Designing a minibinder against RNA polymerase Rpb6

The target is Rpb6, a small subunit shared by the nuclear RNA polymerases of eukaryotes. The binding site lies mostly along one helix, with help from nearby loops and a second helix.

Target sequence, possibly a single domain: MTKYEKARILGTRALQISMNAPVLVDLEGETDPLQIAIKELREKKIPLVVRRFMPDGWYEDWTCEELLQ

Starting minibinder, 93 residues: GVFSKPLVRGMRRVLKSPNVRRTFKKPLIYFFREVGGDIDPKLSRRVVKLLEKAETAEDIIDALNEVEGSSLARPLVNFVEDLVNVAEAMMNQ

Modelled complex:
């Protein structure tokens, strides 16, 4: 997972959390949406896919779990 | 500016909400620290300082326009498009 892809995932998820999307991990006292998203990513719980574009113009969709392996 | 007129309009629309405005800044700061720090660390630190002080939608847009003509412009535009799309989707439910 590239730093750019990680920033996209975390930014997207943090916005969703701040706008009242259900959180998929135990918060353990954390209230900051970005920190919550970081925890979700660490626990492989983020329900987002990352689109990787190929040089020929095609793309592959990868789950966050697949990119973290 | 760096952003297309439709994207600027989208940013202004989503940033009308104070909650969205406060939340929008955090992913942007993360982007500049993590991605920008590898590409143009000096410019990225300057933009982070501007974002930390930004209070209005225009402050945020002005801070982001500092990347005009730099290597950060293209990846920032793509990143901002993603954030605006998510925020608009959440607002429309």
């Amino acid at each position: 997972m590239t730093k750019y892809e990680k920033a996209r995932i975390l930014g997207t998820r943090a916005l969703q959390i701040s706008m009242n999307a259900p959180v998929l991990v135990d918060l353990e006292g954390e209230t900051d949406p970005l920190q919550i998203a970081i925890k979700e990513l660490r626990e492989k719980k983020i329900p987002l896919v990352v689109r990787r574009f190929m040089p020929d113009g095609w793309y592959e969709d990868w789950t966050c779990e697949e990119l973290l392996q | 500016g760096v952003f297309s007129k439709p994207l600027v309009r989208g940013m202004r629309r989503v940033l009308k909400s104070p909650n969205v405005r406060r939340t929008f800044k955090k992913p942007l700061i993360y982007f500049f620290r993590e991605v920008g720090g590898d590409i143009d660390p000096k410019l990225s630190r300057r933009v982070v300082k501007l974002l930390e002080k930004a209070e209005t939608a225009e402050d945020i847009i002005d801070a982001l326009n500092e990347v005009e003509g730099s290597s950060l412009a293209r990846p920032l535009v793509n990143f901002v498009e993603d954030l605006v799309n998510v925020a608009e989707a959440m607002m429309n439910q």

The site runs from target K3 and Y4, past R8 and the small A7 and G11, to the hydrophobic L15 and M19, with D32, P33 and L34 alongside. The binder meets it with helices 2 and 5. All binding outcomes here are judged from predicted interfaces, so both structures and outcomes are computed, not measured. Each step makes one or two substitutions in the incumbent, the best design so far, and is compared with it.

Step 1 changes F to L at position 3 and K to V at position 42, and is predicted to improve binding. These binder positions, in a loop and helix 3 respectively, have no consistent contact with the target before or after, so the contacts do not explain the gain. Both substitutions enter the incumbent.

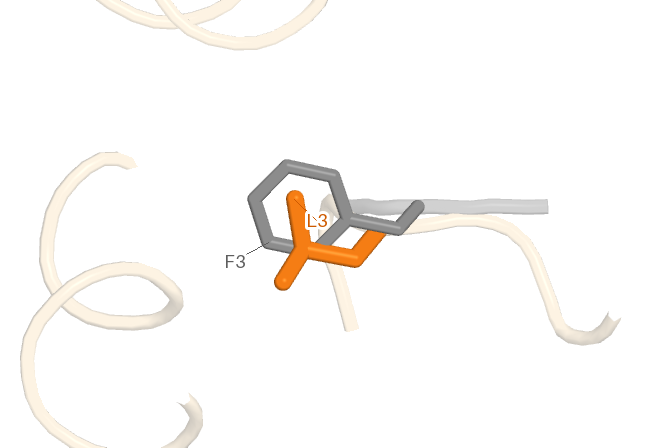
F to L at position 3, with no target residue near enough to draw; close-ups show the old side chain in gray, the new in orange and target residues in blue. In every panel, a dashed line is a polar contact in that particular model; the text counts only contacts that most of the models share.

Step 2 pairs Y to W at position 30 with A to W at position 87, which is predicted to impair binding severely. In helix 2, Y30 rests against target A7, L10 and L34, while A87 in helix 5 only grazes target M19. The variant cannot be placed reliably on the target. Either bulky tryptophan may crowd the interface, and neither is kept.

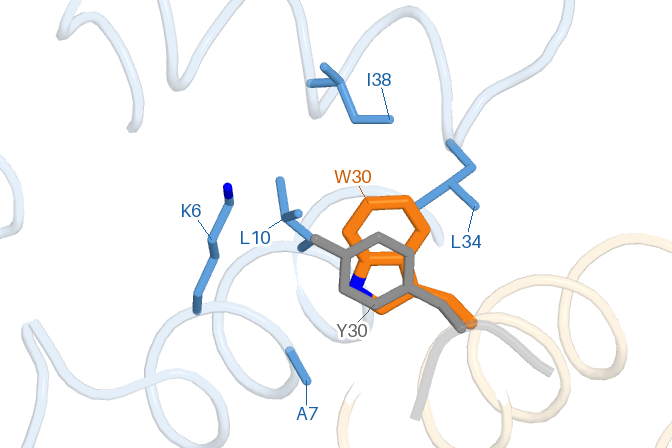
Y to W at position 30, with target K6, A7, L10, L34 and I38.

In step 3, E to D at position 34 and D to Y at position 82 leave predicted binding about the same. Position 34 in helix 2 goes from a glancing contact with target K3 to packing and a salt bridge. Position 82 in helix 5 trades its salt bridge with target R8 for packing, and binder F24 loses contact with target L15. The gains and losses may cancel, and the incumbent stays.

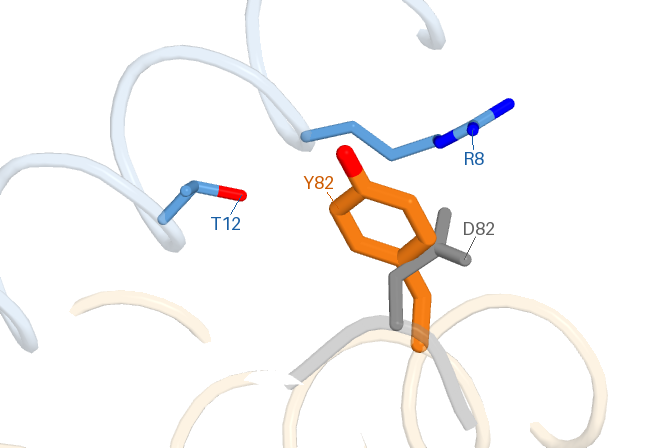
D to Y at position 82, with target R8 and T12.

Step 4, Y to Q at position 30, is predicted to impair binding. Glutamine still reaches target L34 but gives up A7 and L10. Nearby, binder T23 loses its packing with target A14, as does binder K26 with target D32 and L34. Tyrosine's ring probably covers this nonpolar patch better than a flexible polar amide can, and Y30 is retained.

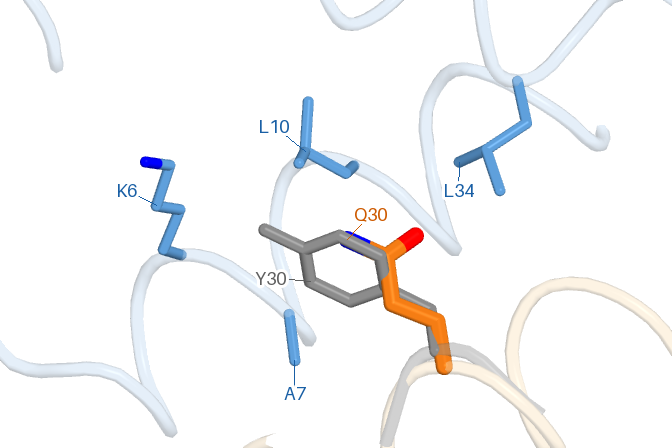
Y to Q at position 30, with target K6, A7, L10 and L34.

Step 5 changes D to S at position 82 and is predicted to improve binding. The salt bridge to target R8 gives way to a hydrogen bond and packing with the same arginine. A small neutral side chain may fit here at a lower cost in shed water than a carboxylate does. S82 joins the incumbent.

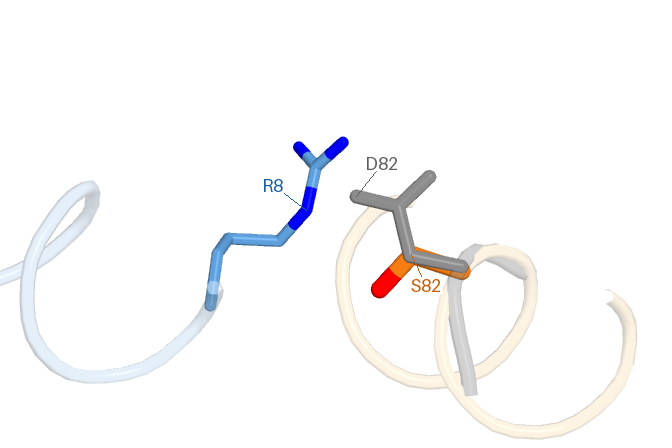
D to S at position 82, beside target R8.

Changing F to N at position 31, in step 6, is predicted to impair binding greatly. F31 in helix 2 lies against target Y4, and with asparagine no dependable model of the complex emerges. Since this is the only substitution, the aromatic ring looks like an anchor that a short polar group cannot replace. F31 stays.

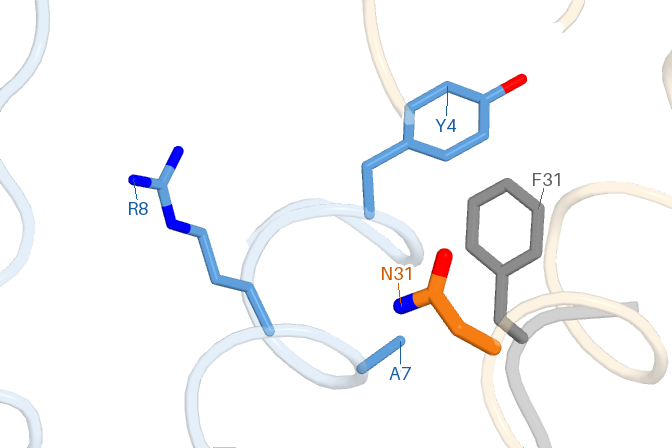
F to N at position 31, with target Y4, A7 and R8.

Step 7 combines T to K at position 23 with D to T at position 38, both in helix 2, and is predicted to impair binding. T23 nestles among target A14, L15, S18 and P33, whereas lysine keeps only S18, adding a hydrogen bond to its backbone. At position 38, a hydrogen bond replaces the packing and salt bridge with target K3. Helix 5 gains some contacts, but binder N19, V20 and K26 lose others. The loss of threonine's compact fit is a plausible cause, though the pair cannot be separated. Both are dropped.

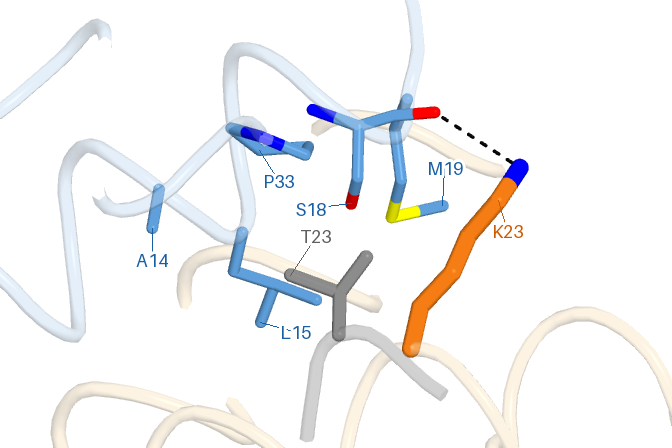
T to K at position 23, with target A14, L15, S18, M19 and P33.

In step 8, Y to R at position 30 and L to Y at position 83 are predicted to impair binding sharply. Y30 covers the nonpolar patch of target A7, L10 and L34, and L83 in helix 5 meets target G11 and L15. The variant's placement is too uncertain to read new contacts. A charge on that patch or a large ring near the glycine could be responsible, and the incumbent stands.

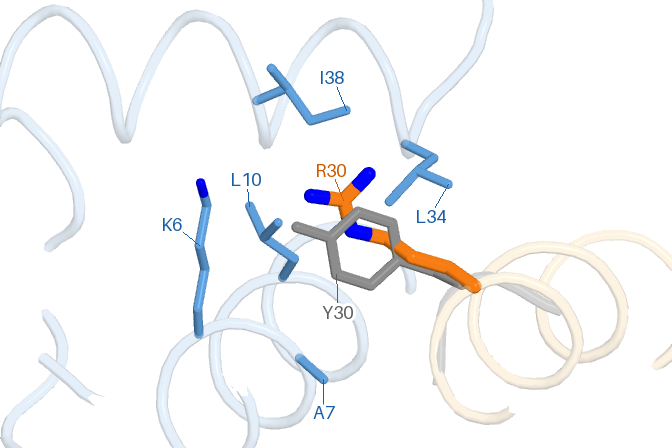
Y to R at position 30, with target K6, A7, L10, L34 and I38.

Step 9, M to R at position 90, makes little difference to predicted binding. This helix 5 methionine touches target Q16 and M19, while arginine touches target M19 and A21 and hydrogen bonds to the M19 backbone. Binder V86 gains contact with target Q16, but binder S82 loses its hydrogen bond to target R8. The exchange appears even, and M90 is kept.

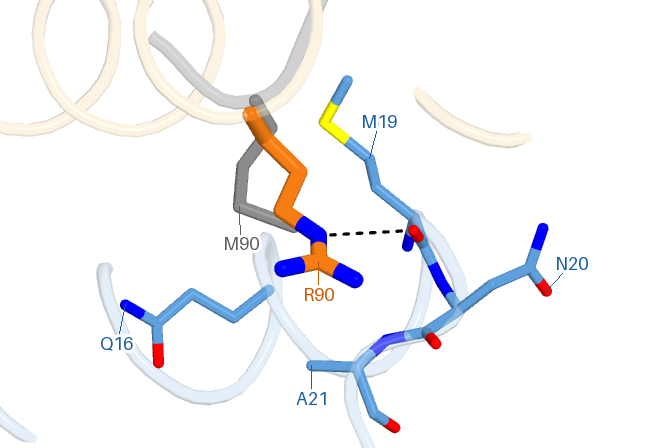
M to R at position 90, with target Q16, M19, N20 and A21.

Step 10 introduces F to Y at position 24 and V to H at position 86, a pair predicted to impair binding. In helix 2, F24 sits against target L15, which tyrosine only brushes. In helix 5, histidine meets target T12 as valine does. Packing is also lost between binder T23 and target L15, and between binder S82 and target R8. Larger, more polar side chains may disturb the fit, and neither is carried forward.

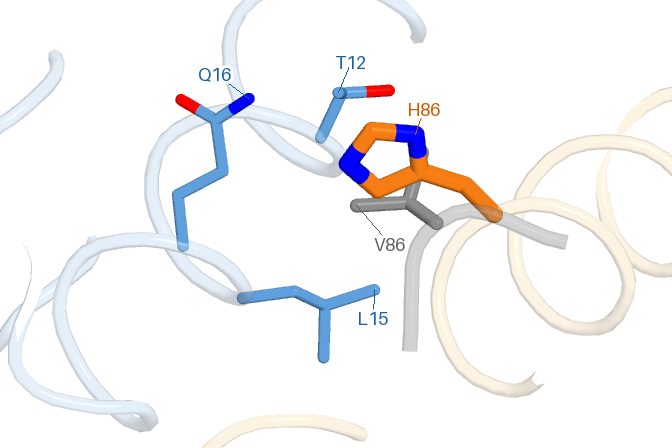
V to H at position 86, with target T12, L15 and Q16.

Step 11 changes T to Y at position 23 and P to H at position 27, and is predicted to impair binding severely. In the incumbent, T23 fits among target A14, L15, S18 and P33, and P27, a helical turn along, faces target G11. No reliable bound arrangement is found for the variant. These close quarters may lack room for one or both rings, and the pair is discarded.

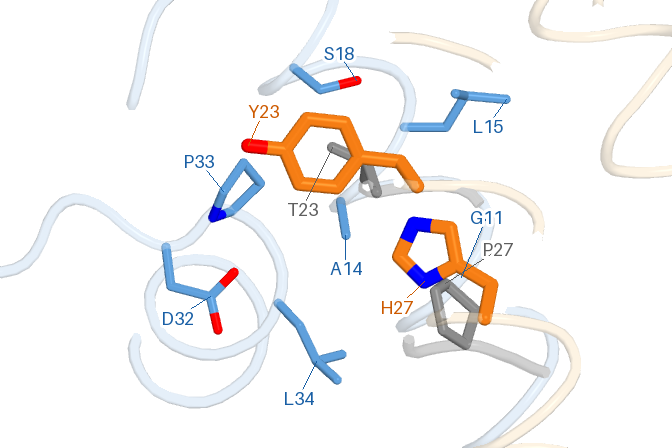
T to Y at position 23 and P to H at position 27, with target G11, A14, L15, S18, D32, P33 and L34.

In step 12, P to A at position 27 is predicted to improve binding greatly. Proline presses against target G11, whereas alanine only skims target G11 and L34. Binder L83 gains contact with target T12, and binder V86 with target Q16. Meanwhile binder N19 loses its hydrogen bond to the backbone of target S18, and binder K26 its packing with target D32 and L34. Contacts alone hardly explain so large a gain. Proline cannot donate a backbone hydrogen bond, so alanine may give a more regular helix 2 while staying small enough to fit. A27 enters the incumbent.

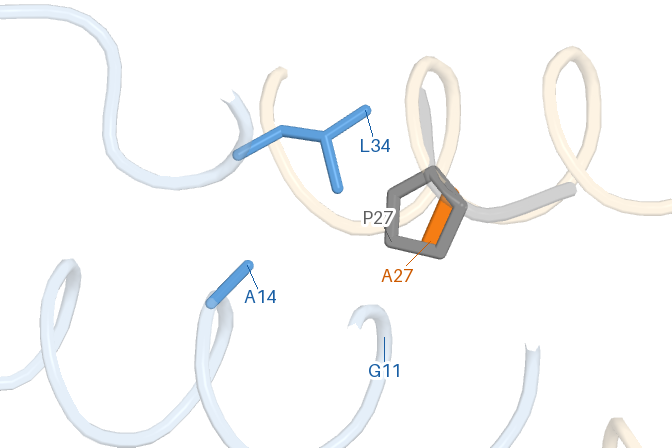
P to A at position 27, with target G11, A14 and L34.

Step 13, with E to K at position 66 and P to E at position 75, leaves predicted binding essentially unchanged. Position 66 in helix 4 has no lasting target contact with either residue, and position 75 in helix 5 only grazes target Y4 in both forms. Replacing a helical proline is evidently no guarantee of a gain, and neither substitution is kept.

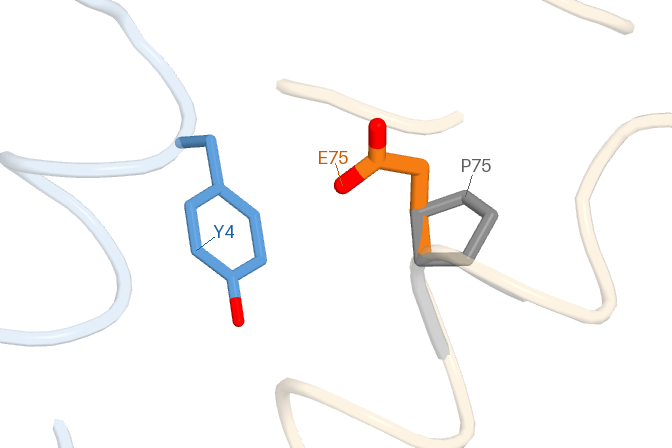
P to E at position 75, near target Y4.

With A to K at position 89 in step 14, predicted binding holds level. Although this position is in helix 5, neither side chain engages the target consistently, which may be why the charge is tolerated. A89 remains.

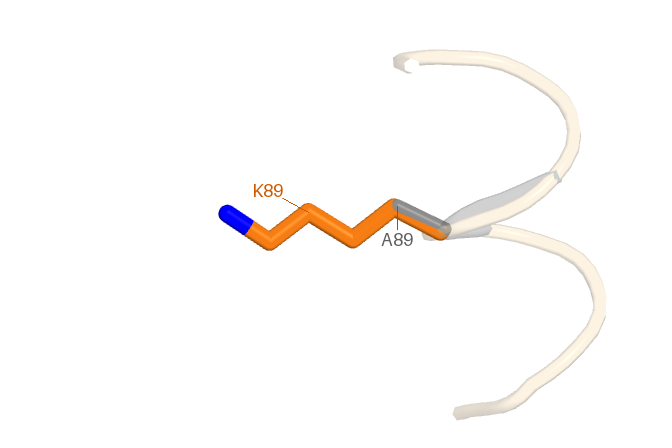
A to K at position 89, with no target residue near enough to draw.

Step 15 changes D to N at position 38, with no clear effect on predicted binding. Aspartate lies against target K3 and forms a salt bridge with it, while neutral asparagine scarcely reaches it. This charge pair at the end of the site seems to contribute little. The incumbent keeps D38.

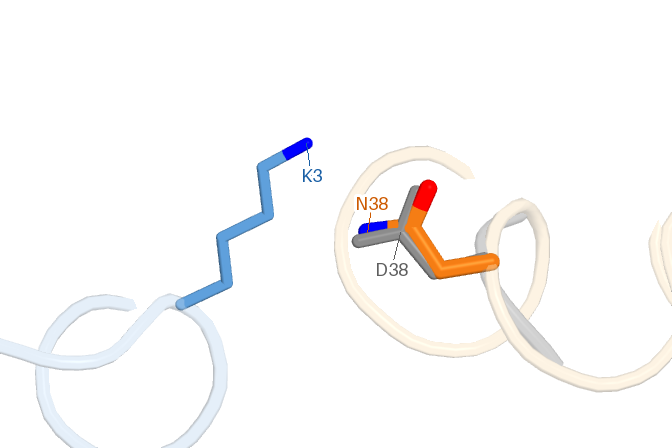
D to N at position 38, near target K3.

In step 16, R to E at position 45 is predicted to leave binding much as it is. Neither residue at this helix 3 position makes persistent target contact, so the charge reversal probably has little to act on. It is not adopted.

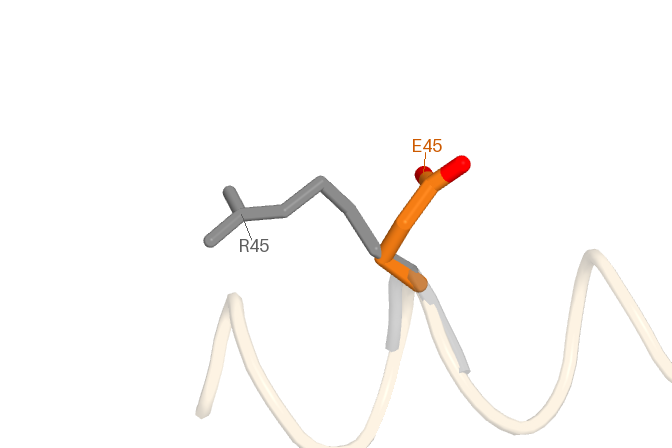
R to E at position 45, with no target residue close enough to show.

The best design overall is the incumbent from step 12. It carries F to L at position 3, P to A at position 27, K to V at position 42 and D to S at position 82. Its interface is modelled with confidence, and it is predicted to bind far better than the start.

Final sequence: GVLSKPLVRGMRRVLKSPNVRRTFKKALIYFFREVGGDIDPVLSRRVVKLLEKAETAEDIIDALNEVEGSSLARPLVNFVESLVNVAEAMMNQ

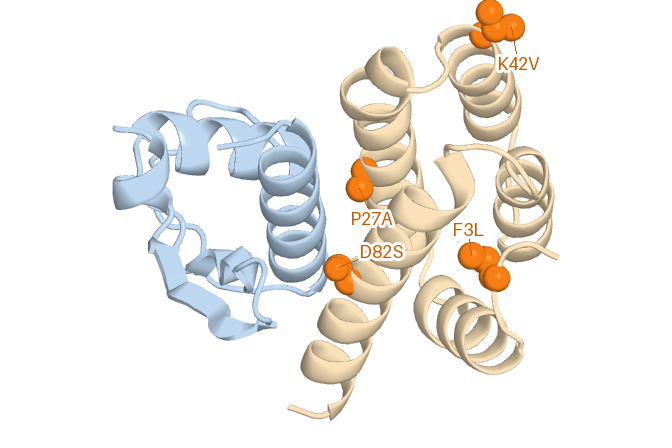
The final complex, with the target in pale blue, the binder in pale orange and side chains that differ from the start as orange spheres.

For this target, the predictions favor two helices with a closely fitted, largely nonpolar face. On binder helix 2, they favor aromatic rings at positions 30 and 31: tyrosine against target A7, L10 and L34, and phenylalanine against target Y4. Position 27 does best with a small, helix-friendly alanine opposite target G11, while the binder's compact T23 and hydrophobic F24 meet target L15. On helix 5, a small neutral serine at position 82 is favored beside target R8. Binder F79, L83, V86 and M90 line the target helix from Y4 to M19, although position 79 is untested and position 90 also accepts arginine.

The predictions argue against polar amides at positions 30 and 31 and proline at position 27. Added bulk at positions 23, 24, 27, 30, 83, 86 and 87 also looks risky, though that evidence comes only from paired substitutions. Salt bridges to target K3 and R8 appear to matter less to predicted binding than aromatic packing and a close fit.